# Antibody variants against a DksA C4-type domain-containing protein

An arginine sits in a loop of the target, a DksA C4-type domain-containing protein, just beyond a serine and another arginine. Hydrophobic loop residues and a charged stretch of helix complete the site.

Target sequence: MEAARARSLLEAERAEIQSLLAELASVGGEDRDAERETGDKADSANPLSAEGVDDAVVESLRDRLTAIERAEKRLQDGIFGLSVRSRTPIPDERLEAMPTAELTVEEASEQP

Starting antibody Fv: VH: EVTLKESGPALVKPTQTLTLTCTFSGFSLLELLLAVGWIRQPPGKALEWLANIEWSDYKVYNPSLKNRLTISKDTSKNQVVLTMTNMDPVDTATYYCAREEKLAFDVWGQGTMVTVSS VL: DIQMTQSPSSLSASVGDRVTITCLASEDVFKFVAWYQQKPGKAPKLLIYAASNLQSGVPSRFSGSGSGTDYTLTISSLQPEDFATYYCQQGLDWPATFGGGTKVEIK

Predicted starting complex, target first:
Amino acid sequence: MEAARARSLLEAERAEIQSLLAELASVGGEDRDAERETGDKADSANPLSAEGVDDAVVESLRDRLTAIERAEKRLQDGIFGLSVRSRTPIPDERLEAMPTAELTVEEASEQP
Amino acid sequence: EVTLKESGPALVKPTQTLTLTCTFSGFSLLELLLAVGWIRQPPGKALEWLANIEWSDYKVYNPSLKNRLTISKDTSKNQVVLTMTNMDPVDTATYYCAREEKLAFDVWGQGTMVTVSS
Amino acid sequence: DIQMTQSPSSLSASVGDRVTITCLASEDVFKFVAWYQQKPGKAPKLLIYAASNLQSGVPSRFSGSGSGTDYTLTISSLQPEDFATYYCQQGLDWPATFGGGTKVEIK
């Protein structure tokens, strides 16, 4: 896979994740404002459940950002598209679908 | 400034276990995509790669030395340790540790001569 | 295992000569070839990584080229400090493997 294509895929993935994180932060803020306005009911107890789900989703999105940072480092080092375990080429088809892939499909299905 | 230095015994008897320590500075194996490897060179002969240990704790060994090699790291001390069992006179060589980055060994220690005799 | 066949095993040259050393990989190594210089009693020094990239601090008279299985190290104008043994190494596949070395001697 050409470096320019790999960079484009990683930039698109990063932008998508950042947009989702910004959207989740906006929804959380609106929920708190609505609760302040109604301010006197057991309905205010629901924020913990929403925050718990949002926290798990936010953590998953941040893990994806970390994977992008590792992939960008591999691209900078000239080793993008190689398995970090075997150093064999990862198929371009896999990298098109998952530009952060660090293993071949076969390796990813094996025990560590 | 990145430096590495090998330490261990200069003389080992046949069948004994060799333990070599690489102490390094100027980088850490907490840094992404860095590794430390061990390479040896018998007197007057070519270089032979032995093992790598990576930032991720992934370990890989030269298959020609099956079950004789163990590599480990202590990131708090900036040390990598190589253990090689059942030493033989043919294992007499200079042993180097080196940092691997971008699939090349960019900084090497000075090496330590290990003689296997009597 | 990927074998690296280096040639010549030795050569004699004069200061100012253009020197070319070749390394043949038994399989495609996708340009993941490094070149090292080693002087007697010293550790190897990285000259070239990824077939053609000059390591920081290495003089520009050193260059690398090649693709697939065929790789070369060139010294455009040999200097007195360049008399040494040179090694190629592939870093693509495990085990990492080195060429047999090329000793460059003064003529």
């Amino acid at each position: 896979m050409e470096a320019a294509r790999a960079r484009s895929l990683l930039e698109a993935e990063r932008a998508e994740i950042q947009s989702l994180l910004a959207e989740l932060a906006s929804v959380g803020g609106e929920d708190r404002d609505a609760e302040r306005e109604t301010g006197d009911k057991a309905d205010s107890a629901n924020p913990l459940s929403a925050e718990g789900v949002d926290d798990a989703v936010v953590e998953s999105l941040r893990d994806r950002l970390t994977a992008i940072e590792r992939a960008e480092k591999r691209l900078q080092d000239g080793i993008f598209g190689l398995s970090v375990r075997s150093r064999t080429p990862i198929p371009d088809e896999r990298l098109e679908a998952m530009p952060t892939a660090e293993l071949t499909v076969e390796e990813a299905s094996e025990q560590p | 400034e990145v430096t590495l230095k090998e330490s261990g015994p200069a003389l080992v008897k046949p069948t004994q276990t060799l333990t070599l320590t690489c102490t390094f500075s100027g980088f850490s194996l907490l840094e992404l995509l860095l590794a430390v490897g061990w390479i040896r060179q018998p007197p007057g002969k070519a270089l032979e790669w032995l093992a790598n240990i990576e930032w991720s704790d992934y370990k890989v060994y030269n298959p020609s030395l099956k079950n004789r090699l163990t590599i480990s790291k202590d990131t708090s001390k900036n040390q990598v340790v190589l253990t090689m069992t059942n030493m033989d006179p043919v294992d007499t060589a200079t042993y180097y540790c080196a940092r691997e980055e971008k699939l090349a060994f960019d900084v090497w220690g000075q090496g330590t001569m290990v003689t296997v005799s009597s | 295992d990927i074998q690296m066949t280096q040639s010549p095993s030795s050569l004699s040259a004069s200061v100012g000569d253009r020197v070319t050393i070749t390394c043949l990989a038994s399989e495609d190594v996708f340009k993941f070839v490094a070149w090292y210089q080693q002087k007697p009693g010293k550790a190897p020094k990285l000259l070239i990584y990824a077939a053609s990239n000059l390591q920081s601090g290495v003089p520009s008279r050193f260059s690398g080229s090649g693709s697939g299985t065929d790789y070369t190290l060139t010294i455009s104008s040999l200097q007195p400090e360049d008399f040494a043994t040179y090694y190629c190494q592939q870093g693509l596949d495990w085990p990492a493997t080195f060429g047999g070395g090329t000793k460059v001697e003064i003529k």

Every structure and outcome here reflects a computer model's view of the interface, and none is measured. Each round tests a variant of the reference, the best design so far. Numbering is sequential along each chain, without an antibody numbering scheme.

## 1. Heavy-chain Leu103

Is predicted binding preserved, improved or reduced on changing heavy-chain leucine 103 to phenylalanine? It is reduced, and the starting design remains the reference.

Neither design can be placed reliably on the target, so contacts cannot explain this CDR-H3 result.

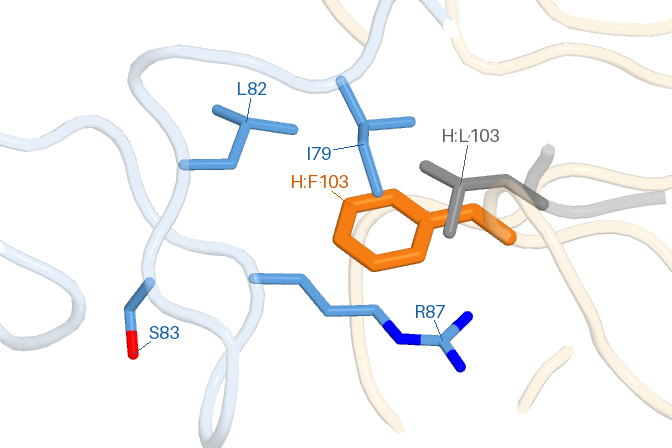
Heavy-chain leucine 103 (gray) to phenylalanine (orange), with target Ile79, Leu82, Ser83 and Arg87 in blue. Only one of the repeated predictions is pictured each time, with dashes for its possible hydrogen bonds; the description keeps to bonds found in a majority of the models.

## 2. Heavy-chain Ser56

Is modelled binding worse or better with heavy-chain serine 56 to aspartate? Better, and this variant becomes the reference.

The previously uncertain complex now has a clear arrangement, in which the CDR-H2 aspartate forms a salt bridge with target Arg85. Its negative charge probably provides an anchor that neutral serine cannot.

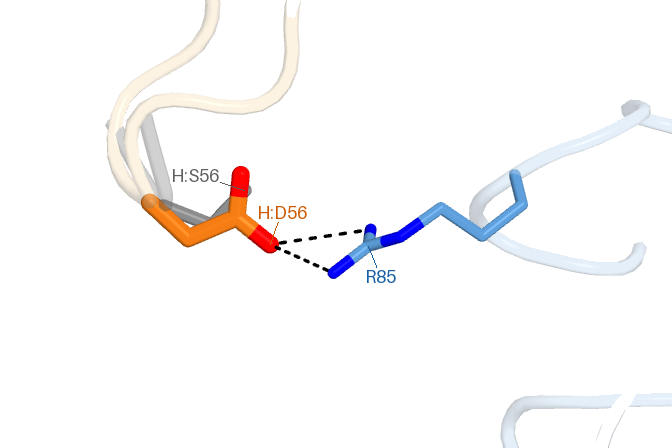
Heavy-chain serine 56 to aspartate, with target Arg85.

## 3. Heavy-chain Tyr58

Would changing heavy-chain tyrosine 58 to aspartate let the antibody outcompete the reference? No, it is predicted to lose heavily.

This CDR-H2 tyrosine rests against target Arg85, while the variant has no dependable placement. A broad ring seems to support the arginine in a way that a short acid cannot.

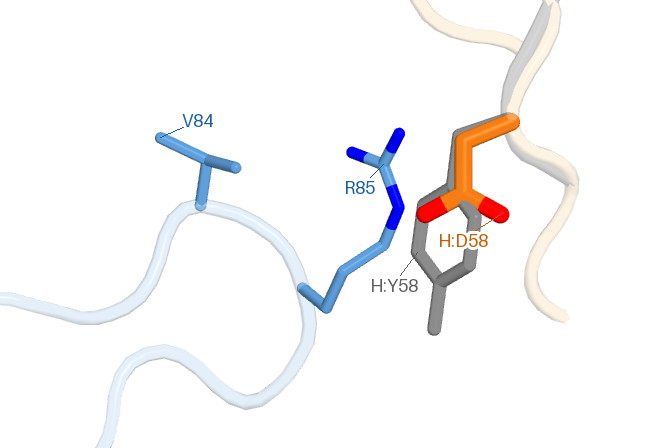
Heavy-chain tyrosine 58 to aspartate, overlaid on the reference pose, with target Val84 and Arg85.

## 4. Light-chain Phe30 and Asp93

What happens to predicted binding with light-chain phenylalanine 30 to aspartate and light-chain aspartate 93 to serine together? It improves, and both substitutions carry forward.

Position 30, in CDR-L1, makes no consistent target contact in either form. In CDR-L3, Asp93 grazes target Ser86, but the serine keeps no lasting contact. Elsewhere, heavy-chain Glu101 gains a salt bridge with target Lys73. The benefit may be indirect, and neither substitution can be credited alone.

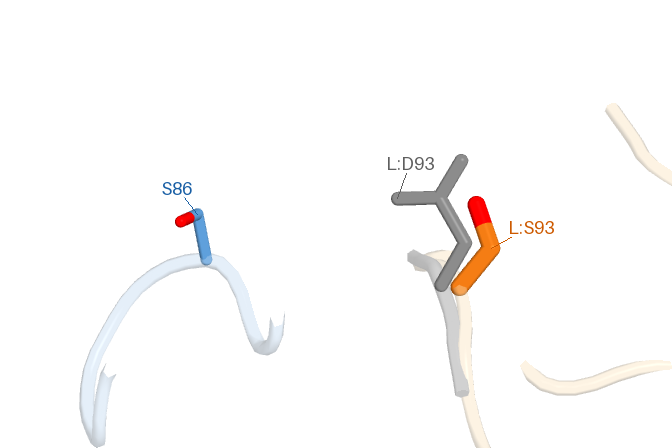
Light-chain aspartate 93 to serine, with target Ser86.

## 5. Heavy-chain Lys102

Is binding expected to be worse or better with heavy-chain lysine 102 to asparagine? Much worse, so the lysine stays.

This CDR-H3 lysine lies against target Asp77, whereas asparagine only brushes that residue and target Lys73. The antibody shifts, making new contacts with target Arg85, Arg87 and Glu102, but heavy-chain Leu32 and Leu33 lose packing against the helix. A long, positive side chain beside the target's aspartate may help hold the orientation.

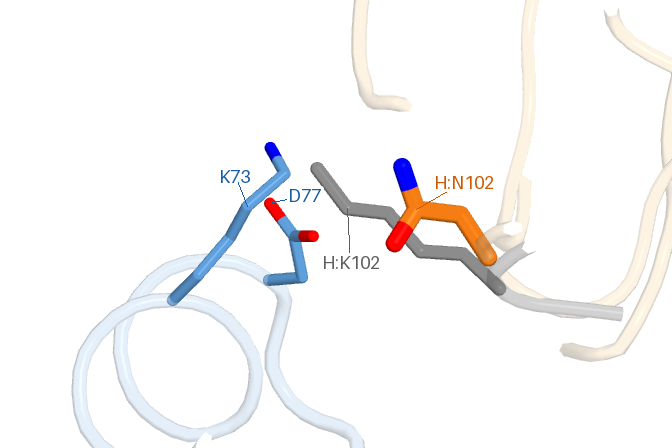
Heavy-chain lysine 102 to asparagine, with the reference overlaid on the new pose, beside target Lys73 and Asp77.

## 6. Light-chain Trp94

Would a variant with light-chain tryptophan 94 to aspartate outcompete the reference? No, it is expected to fall far behind.

The CDR-L3 tryptophan hydrogen-bonds to the backbone of target Arg85 and lies against target Ser86 and Arg87. With aspartate, the pose becomes uncertain. The likely cost is the indole, which supplies both a wide surface and a hydrogen-bond donor.

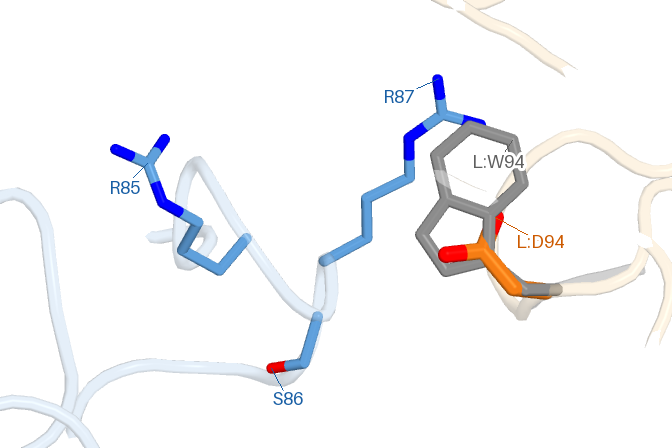
Light-chain tryptophan 94 to aspartate, with target Arg85, Ser86 and Arg87.

## 7. Heavy-chain Glu54

Is computed binding preserved, improved or reduced after changing heavy-chain glutamate 54 to phenylalanine? Reduced, and the reference stands.

A salt bridge from CDR-H2 to target Arg87 gives way to a glancing contact. The neutral ring apparently cannot make up for the lost charge pairing.

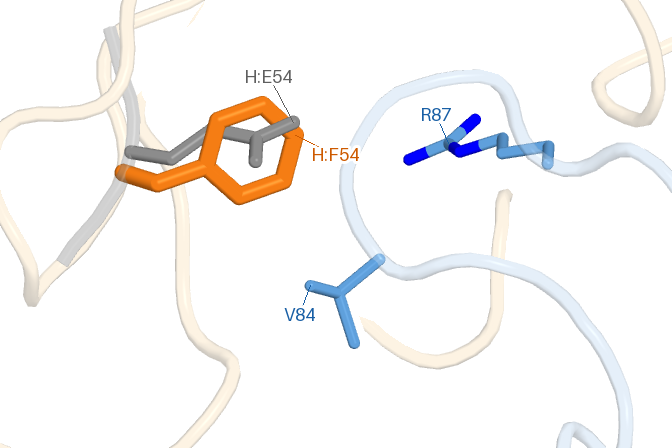
Heavy-chain glutamate 54 to phenylalanine, with target Val84 and Arg87.

## 8. Heavy-chain Asn52

Does heavy-chain asparagine 52 to aspartate make predicted binding worse or better? Far worse, and the substitution is dropped.

Either CDR-H2 side chain only skims target Arg87, but the variant loses the salt bridge between that arginine and heavy-chain Glu54. An extra acid so close may push the glutamate out of position.

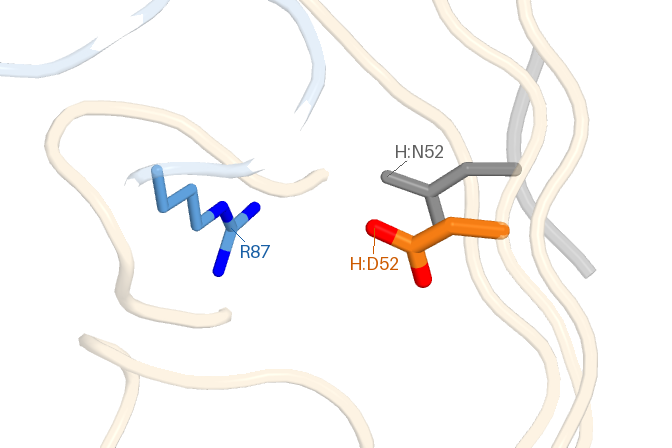
Heavy-chain asparagine 52 to aspartate, with target Arg87.

## 9. Light-chain Phe32

Would light-chain phenylalanine 32 to methionine give an edge over the reference? No, the prediction is a large loss.

The CDR-L1 ring sits on target Ile79 and Leu82, and the variant cannot be positioned with confidence. Methionine is also hydrophobic, which suggests that this patch prefers the flat, rigid shape of a ring.

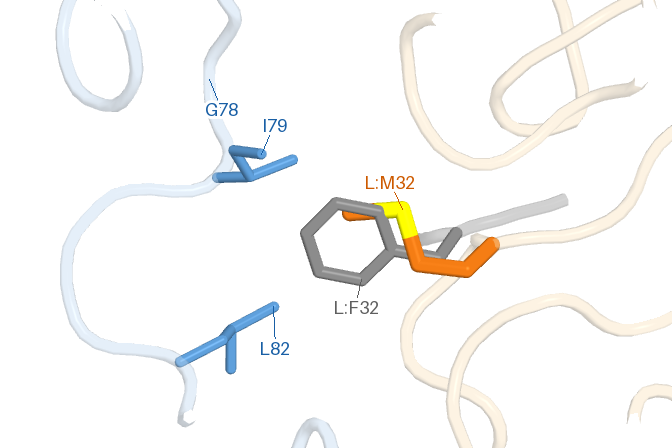
Light-chain phenylalanine 32 to methionine, with target Gly78, Ile79 and Leu82.

## 10. Light-chain Ala96

Does light-chain alanine 96 to leucine preserve, improve or reduce modelled binding? It improves it, giving a new reference.

The CDR-L3 alanine has no stable target contact, while leucine just reaches target Arg87, perhaps filling space beside it. The salt bridge between heavy-chain Glu101 and target Lys73 disappears, so that pairing seems dispensable.

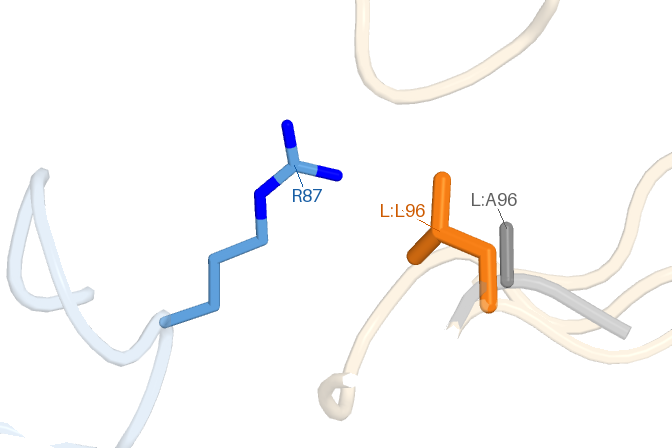
Light-chain alanine 96 to leucine, with target Arg87.

## 11. Heavy-chain Asn52

Is predicted binding worse or better with heavy-chain asparagine 52 to tryptophan? Much worse, so asparagine remains.

Like asparagine, tryptophan grazes target Arg87, and it also brushes target Val84. Light-chain Phe32 gains contact with target Gly78, but heavy-chain Glu54 loses its salt bridge and heavy-chain Trp55 loses its packing on target Val84. As in round 8, the substitution appears to disturb its surroundings, here probably by crowding.

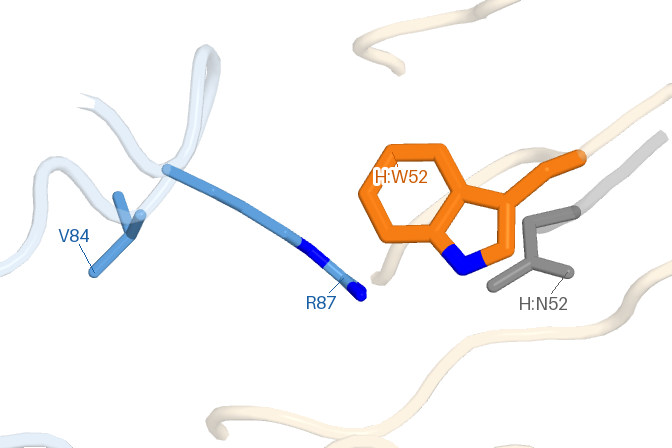
Heavy-chain asparagine 52 to tryptophan, with target Val84 and Arg87.

## 12. Heavy-chain Glu100

Would a variant with heavy-chain glutamate 100 to threonine outcompete the reference? No, it is predicted to lose by a wide margin.

This CDR-H3 glutamate forms a salt bridge with target Arg87, and with threonine no trustworthy pose emerges. Threonine presumably lacks both the charge and the reach to hold the arginine.

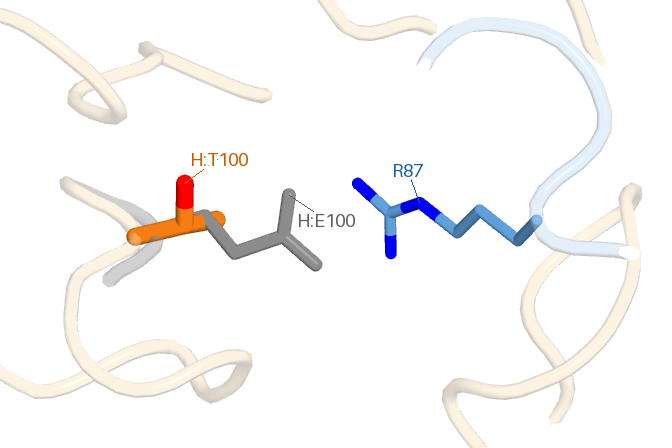
Heavy-chain glutamate 100 to threonine, overlaid on the reference pose, with target Arg87.

## 13. Heavy-chain Tyr58 and light-chain Trp94

Is predicted binding preserved, improved or reduced when heavy-chain tyrosine 58 to aspartate accompanies light-chain tryptophan 94 to glutamine? It is sharply reduced, and neither is kept.

The original rings cover the target loop from Arg85 to Arg87, and without them the placement is unresolved. Round 3 suggests that the aspartate could account for the loss, so the glutamine's own effect is unknown.

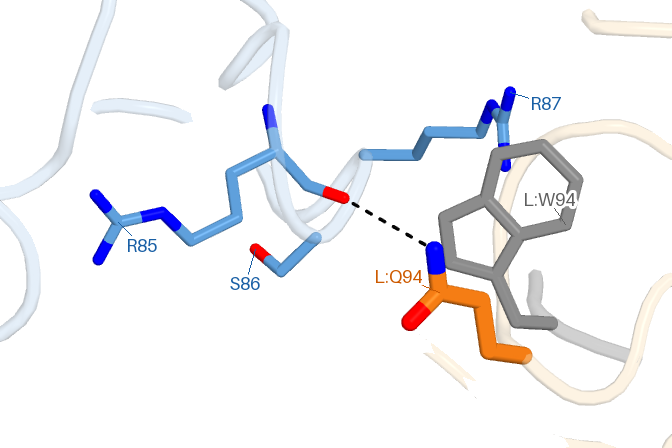
Light-chain tryptophan 94 to glutamine, with target Arg85, Ser86 and Arg87.

## 14. Heavy-chain Leu32

Is computed binding worse or better with heavy-chain leucine 32 to tryptophan? Far worse, and the reference is unchanged.

This CDR-H1 leucine meets target Arg70 and Lys73, and tryptophan adds target Arg74. Other contacts appear at target Gly78 and Val84. However, heavy-chain Leu33 leaves target Lys73, and light-chain Trp94 loses its hydrogen bond to the target backbone and its packing on target Ser86. Accommodating the indole may pull the antibody out of register with the loop.

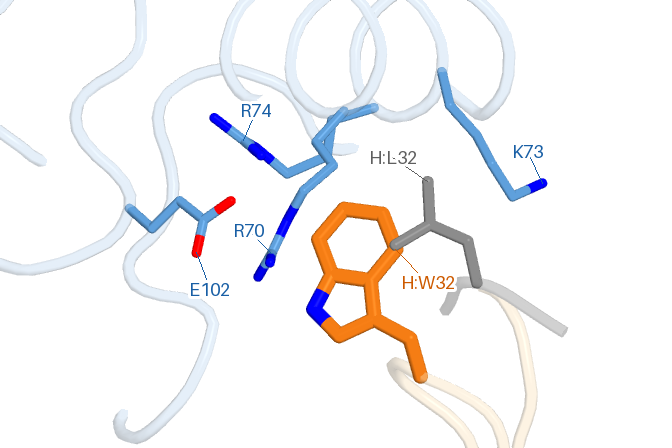
Heavy-chain leucine 32 to tryptophan, with target Arg70, Lys73, Arg74 and Glu102.

## 15. Heavy-chain Leu32

Would a variant with heavy-chain leucine 32 to tyrosine outcompete the reference? Yes, the prediction suggests it would, and the substitution is kept.

Tyrosine retains leucine's contacts with target Arg70 and Lys73 and adds packing and hydrogen bonds with target Arg74 and Glu102, although heavy-chain Leu33 again leaves target Lys73. The contrast with tryptophan suggests that a smaller ring tipped with a hydroxyl suits this polar surface.

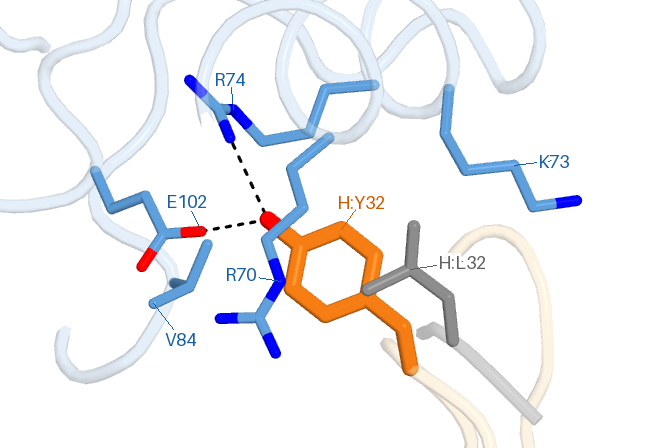
Heavy-chain leucine 32 to tyrosine, with target Arg70, Lys73, Arg74 and Glu102.

## The resulting design

Round 15 gives the best design overall, predicted to bind far better than the start. It carries heavy-chain Tyr32 and Asp56 with light-chain Asp30, Ser93 and Leu96.

Final sequence: VH: EVTLKESGPALVKPTQTLTLTCTFSGFSLLEYLLAVGWIRQPPGKALEWLANIEWDDYKVYNPSLKNRLTISKDTSKNQVVLTMTNMDPVDTATYYCAREEKLAFDVWGQGTMVTVSS VL: DIQMTQSPSSLSASVGDRVTITCLASEDVDKFVAWYQQKPGKAPKLLIYAASNLQSGVPSRFSGSGSGTDYTLTISSLQPEDFATYYCQQGLSWPLTFGGGTKVEIK

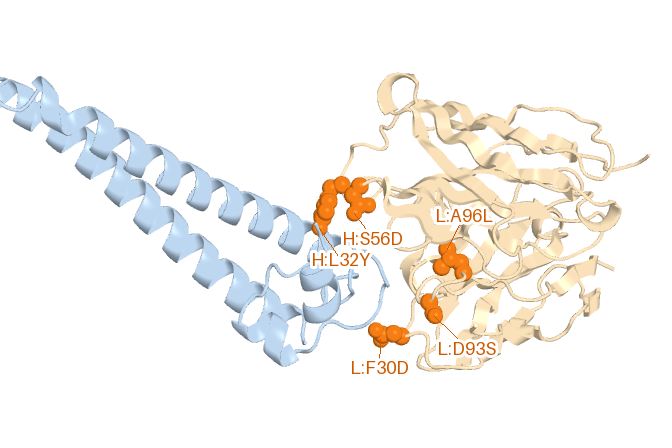
The whole final complex, with the target pale blue, the antibody pale orange and side chains that differ from the start as orange spheres.

## What this target wants

The predictions favor well-placed acids and aromatic rings around the target's loop arginines. Heavy-chain Glu54 and Glu100 pair with target Arg87, heavy-chain Asp56 and Tyr58 hold target Arg85, and light-chain Trp94 lies along the loop and hydrogen-bonds to its backbone.

Nearby, they favor the ring of light-chain Phe32 on target Ile79 and Leu82, and leucines at heavy-chain 103 and light-chain 96. Along the helix, they prefer heavy-chain Lys102 beside target Asp77 and a hydrogen-bonding tyrosine at heavy-chain 32.

They disfavor trading the contacting rings for acids or a flexible chain, removing the charges paired with target Arg87, adding negative charge or bulk at heavy-chain 52, and placing tryptophan at heavy-chain 32. Even on this positively charged site, the predicted value of an acid depends on where it sits and what it replaces.